The target is a thioesterase from Porphyromonas.

Target sequence: MAPKSYLYISPTLIVRDYECDIQGVVNHANYLHYMEHARHQFLRIIGDSFSSKHGEGFDMFVTHAELDYHRSLRSDDTFVIGVTIDRKGPLLVVDEDVIRESDGVVVCSGRVHVAGVQDGRLTRGEYFDILMDYCDKHLKPLPFPCPSH

Starting minibinder sequence: MSAREVAEAVLRFLDENGFDIRNAELDIISDEDISIILPNMNVGVLKDGEDWDVWVLLPDGGVLQIARVREADDGSVVVEPDENAEEAARRQ

All structures and binding outcomes here are computed predictions, and none has been measured in an experiment.

The first trial changes binder Leu46 to Asp, which is predicted to impair binding. From the binder's third strand, the leucine rests against target Pro90 and Arg124. With aspartate, the binder can no longer be placed reliably. An acid might seem a natural partner for arginine, but burying its charge beside the nonpolar proline probably costs too much. The starting design remains the incumbent, the best design so far.

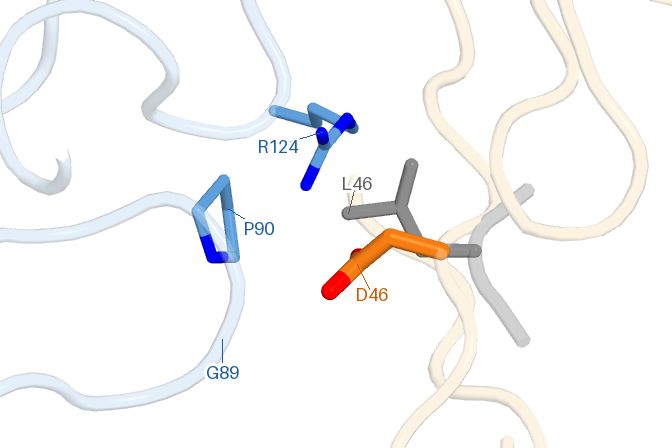
Binder Leu46 to Asp, with the old side chain in gray, the new one in orange, and target Gly89, Pro90 and Arg124 in blue. Throughout, dashed lines are the polar contacts of just the one model drawn; the text counts only contacts that most of the models share.

The next trial combines binder Asp33 to Glu, Ser35 to Asp and Trp55 to Tyr. Together they impair predicted binding and are dropped. In the incumbent's second strand, Asp33 forms a salt bridge with target Arg124, and Ser35 grazes target Arg121. Trp55, on the fourth strand, covers target Lys88 through Leu91. The variant yields no dependable model of the complex, and the loss cannot be assigned to any one mutation.

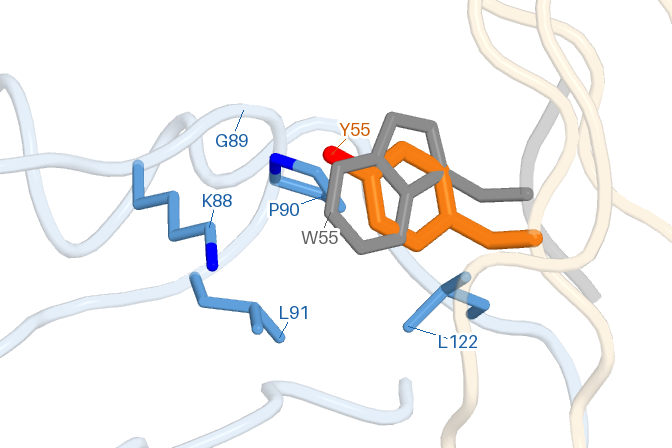
Binder Trp55 to Tyr, shown with target Lys88, Gly89, Pro90, Leu91 and Leu122.

Changing binder Glu25 to Asp leaves predicted binding about the same. This first-strand glutamate only brushes target Arg121, and the shorter aspartate makes no lasting contact. There seems to be little to lose at this fringe of the interface, and the incumbent keeps Glu25.

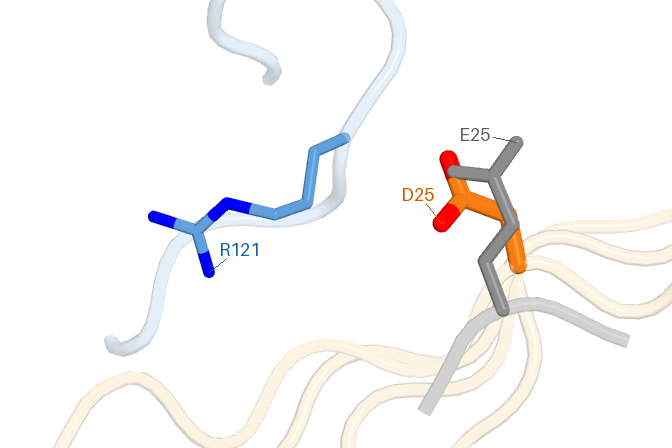
Binder Glu25 to Asp, shown with target Arg121.

Binder Leu46 to Asn is predicted to make little difference. Asparagine still lies against target Arg124 but gives up the leucine's contact with Pro90. Since asparagine is close to aspartate in size and shape, the comparison suggests that the trouble in the first trial comes from the negative charge more than from the missing leucine. Leu46 stays.

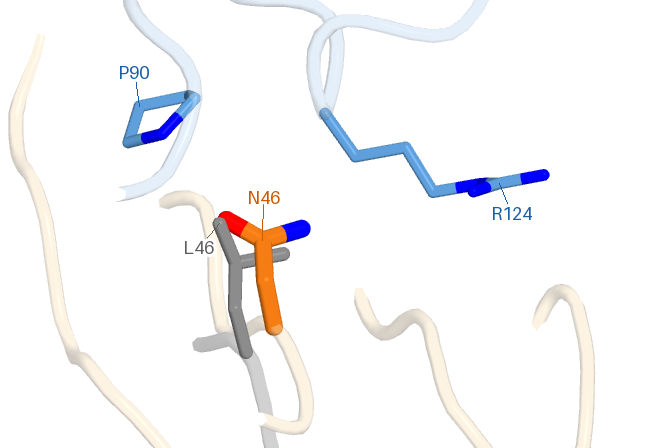
Binder Leu46 to Asn, alongside target Pro90 and Arg124.

With binder Asp33 to Asn, predicted binding holds level. The amide remains against target Arg124 but cannot form the salt bridge. It also removes a negative charge close to target Glu126, so the lost attraction and the relieved repulsion may cancel. Elsewhere, binder Leu57 trades target Val117 for Phe61, and binder Val63 loses target Leu122. The mutation is not kept.

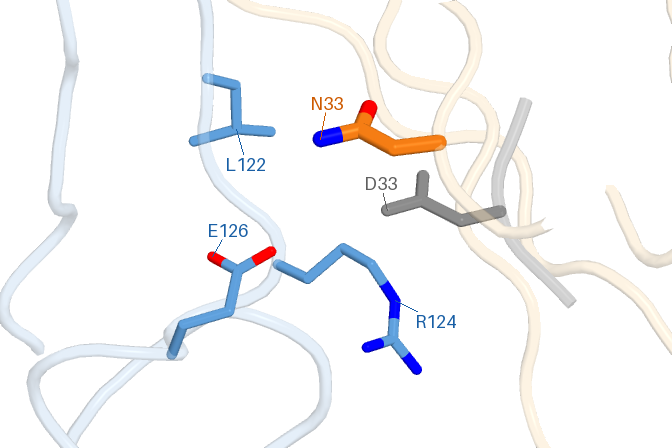
Binder Asp33 to Asn, with target Leu122, Arg124 and Glu126.

Mutating binder Ile37 to Asn is predicted to improve binding. The isoleucine, on the second strand, leans on target Arg121, whereas the asparagine has no persistent target contact. Binder Asn42, however, gains a hydrogen bond to the backbone of target Leu122. The benefit may therefore be indirect, with removal of a branched hydrophobic group letting the adjacent strand settle against the target. The Asn37 variant becomes the incumbent.

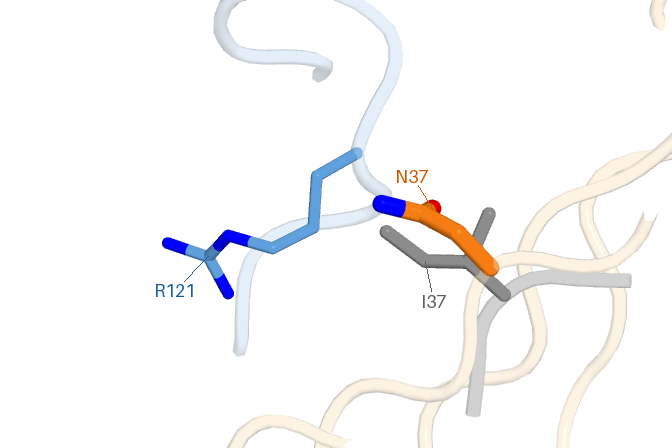
Binder Ile37 to Asn, shown with target Arg121.

On this new background, binder Trp55 to Asp severely impairs predicted binding. In the incumbent, the tryptophan lies across target Pro90, Leu91 and Leu122, all nonpolar. The variant has no trustworthy bound arrangement. A small, charged side chain probably cannot cover this patch and pays a price for shedding water beside it. Trp55 is retained.

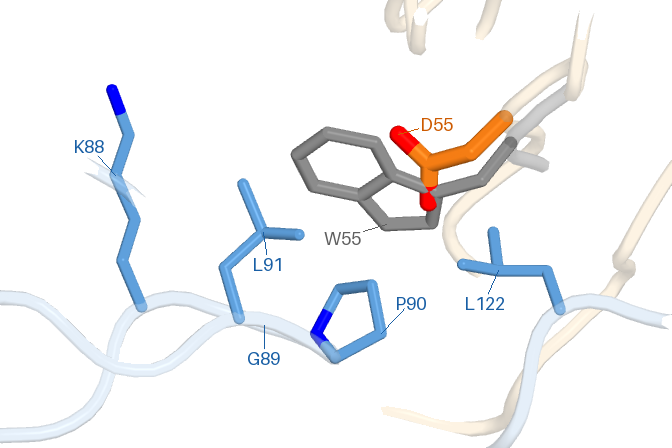
Binder Trp55 to Asp, with target Lys88 through Leu91 and Leu122.

Binder Leu57 to Asp is predicted to impair binding sharply. Two places along the fourth strand from Trp55, and so on the same face of the sheet, this leucine meets target Val117. With aspartate, the binder's placement becomes uncertain. The likely reason is that a carboxylate is a poor match for valine's hydrocarbon side chain. The incumbent stands.

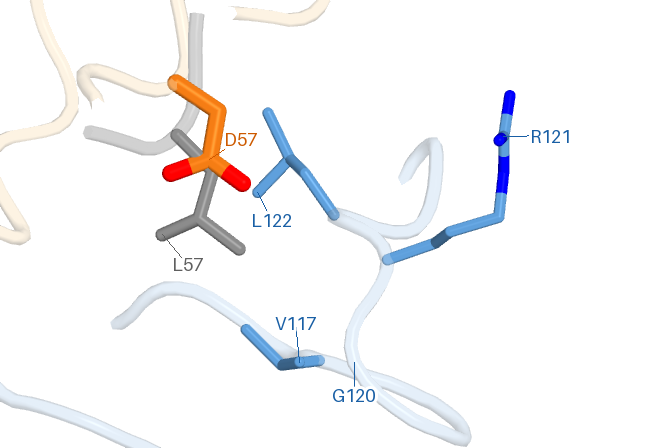
Binder Leu57 to Asp, with target Val117, Gly120, Arg121 and Leu122.

The mutation of binder Leu46 to His improves predicted binding. Histidine preserves the contacts with target Pro90 and Arg124 and adds one with Leu122. Its flat ring plausibly fits among these residues more fully than leucine or asparagine does, without bringing aspartate's negative charge. His46 joins Asn37 in the incumbent.

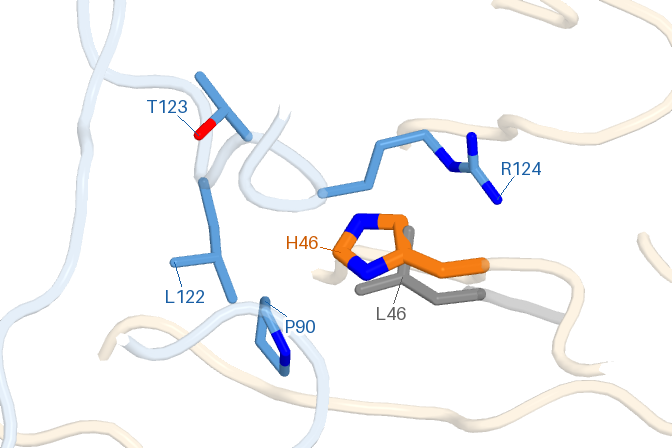
Binder Leu46 to His, with target Pro90, Leu122, Thr123 and Arg124.

Next comes binder Leu57 to Val, which is predicted to impair binding greatly. The valine touches target Leu122 instead of Val117, and other contacts shift too. Binder Asp27 gains a salt bridge with target Arg121, binder Glu32 gains a backbone hydrogen bond to target Arg124, and binder Trp55 exchanges target Gly89 for Leu122. These additions do not compensate, which suggests that position 57 needs leucine's reach as well as its nonpolar character. Leu57 remains.

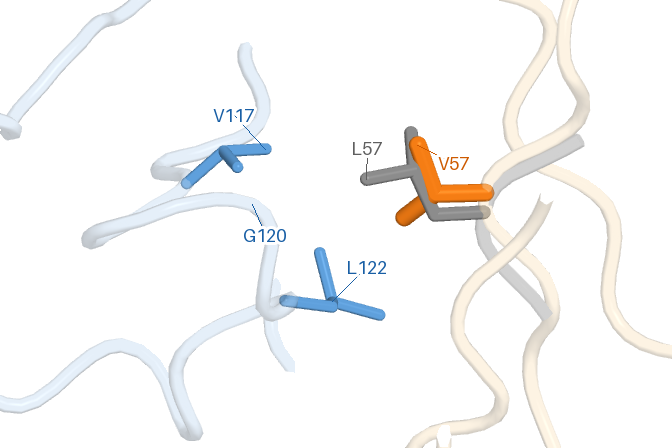
Binder Leu57 to Val, alongside target Val117, Gly120 and Leu122.

Binder Ile29 to Leu has no appreciable effect on predicted binding. Either isomer sits against target Arg121 from the first strand, presumably offering a similar nonpolar surface to its long side chain. Binder Val63 picks up a contact with target Leu91, to no evident benefit, and the incumbent keeps Ile29.

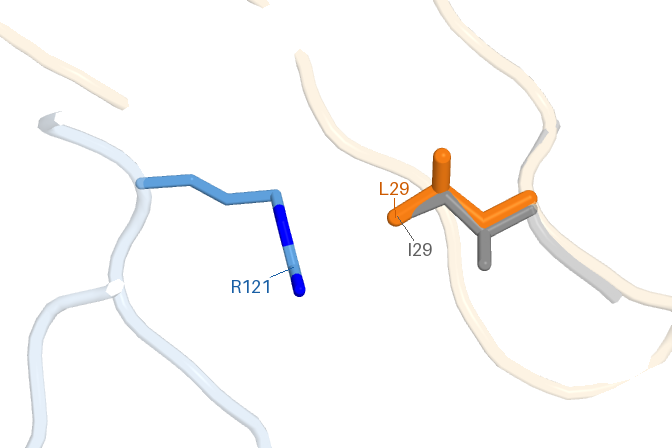
Binder Ile29 to Leu, shown with target Arg121.

Changing binder Trp55 to Asn is predicted to impair binding. Where the incumbent's tryptophan spans target Lys88, Gly89, Pro90 and Leu91, asparagine reaches only Pro90. Binder His46 also loses target Pro90, although it gains a hydrogen bond to the backbone of Leu122. Because a neutral replacement suffers too, the breadth of the indole ring appears to matter, with aspartate's charge an added penalty. The mutation is discarded.

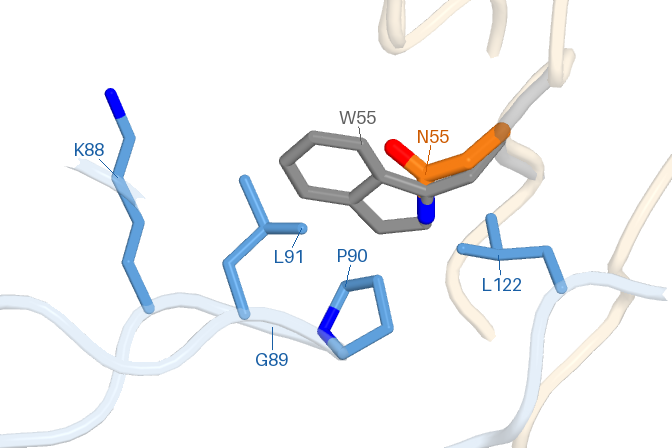
Binder Trp55 to Asn, with target Lys88, Gly89, Pro90, Leu91 and Leu122.

Binder Leu57 to Ala impairs predicted binding and is set aside. Alanine loses target Val117 and only skims Leu122, while binder Val63 gains target Leu91. This again points to the value of reaching Val117. The setback is smaller than with valine, though, so length cannot be the whole story, and the contacts do not explain the difference.

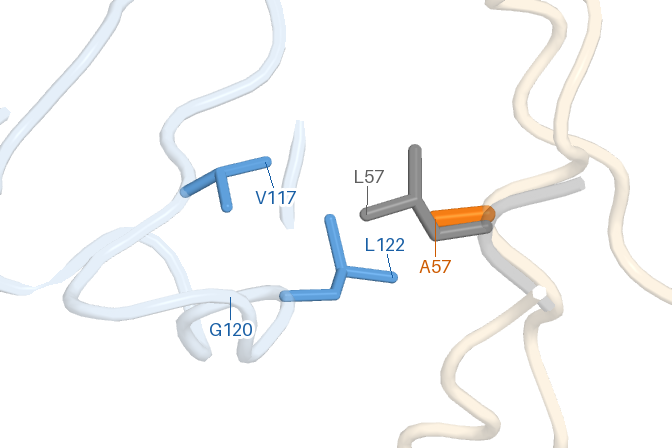
Binder Leu57 to Ala, with target Val117, Gly120 and Leu122.

After binder Asp33 to Glu, predicted binding is essentially unchanged. Both acids lie against target Arg124 and close to the like charge of Glu126, but the longer glutamate also forms a salt bridge with target Arg121. Meanwhile, binder Trp55 swaps target Leu91 for Leu122. Taken with the asparagine variant, this suggests that salt bridges from position 33 bring little net gain. Asp33 stays.

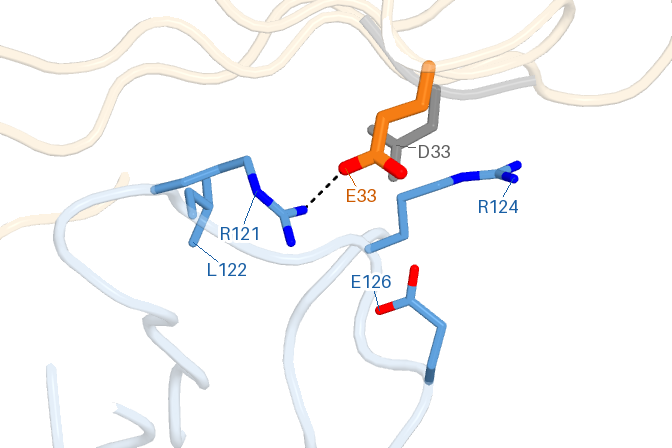
Binder Asp33 to Glu, with target Arg121, Leu122, Arg124 and Glu126.

A trial combining binder His46 to Phe, Lys47 to Ile and Asp53 to Glu is predicted to improve binding. Phenylalanine keeps histidine's contacts with target Pro90, Leu122 and Arg124 and extends to Thr123. Next to it, Ile47 makes no stable contact, where Lys47 has a backbone hydrogen bond to target Arg124. On the fourth strand, Glu53 just reaches target Gly89, while Asp53 has no regular partner. The larger, less polar ring at position 46 is a plausible contributor, but no variant separates the mutations. All three are carried forward.

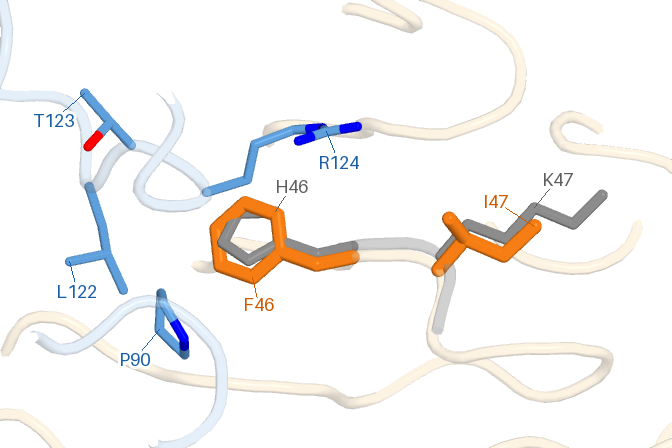
Binder His46 to Phe and Lys47 to Ile, with target Pro90, Leu122, Thr123 and Arg124.

This incumbent is the best design of the series. It differs from the start by Ile37 to Asn, Leu46 to Phe, Lys47 to Ile and Asp53 to Glu. It is predicted to bind far better than the starting design, and its interface is modelled with confidence.

Final sequence: MSAREVAEAVLRFLDENGFDIRNAELDIISDEDISINLPNMNVGVFIDGEDWEVWVLLPDGGVLQIARVREADDGSVVVEPDENAEEAARRQ

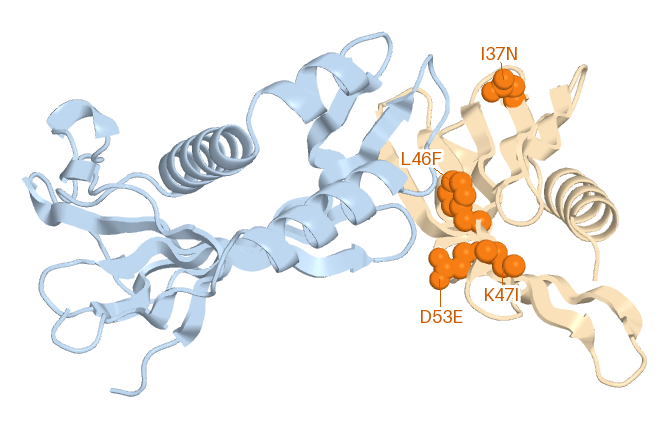
The whole final complex, with the target in pale blue, the binder in pale orange, and side chains that differ from the start as orange spheres.

Against this target, the predictions favor a sheet that presents large, mostly nonpolar side chains at binder positions 46, 55 and 57. Position 55 does best with tryptophan, broad enough to cover target Lys88 through Leu91. Position 57 does best with leucine, which reaches target Val117. Position 46 tolerates leucine or asparagine but prefers an aromatic ring among target Pro90, Leu122 and Arg124. Histidine helps on its own, while phenylalanine is supported only in combination.

Around this core, the best model has binder Asn42 hydrogen bonded to the backbone of target Leu122, a contact that appears when asparagine replaces isoleucine at binder position 37. Binder Asp27 and Glu32 pair with target Arg121 and Arg124, respectively, and binder Val63 meets target Thr63 and Leu122, though none of these three is tested directly. Binder positions 25, 29 and 33 accept conservative mutations with little predicted effect. What the predictions disfavor is aspartate at any of the three core positions, a small side chain in place of Trp55, and a shorter one in place of Leu57, even if it is still hydrophobic.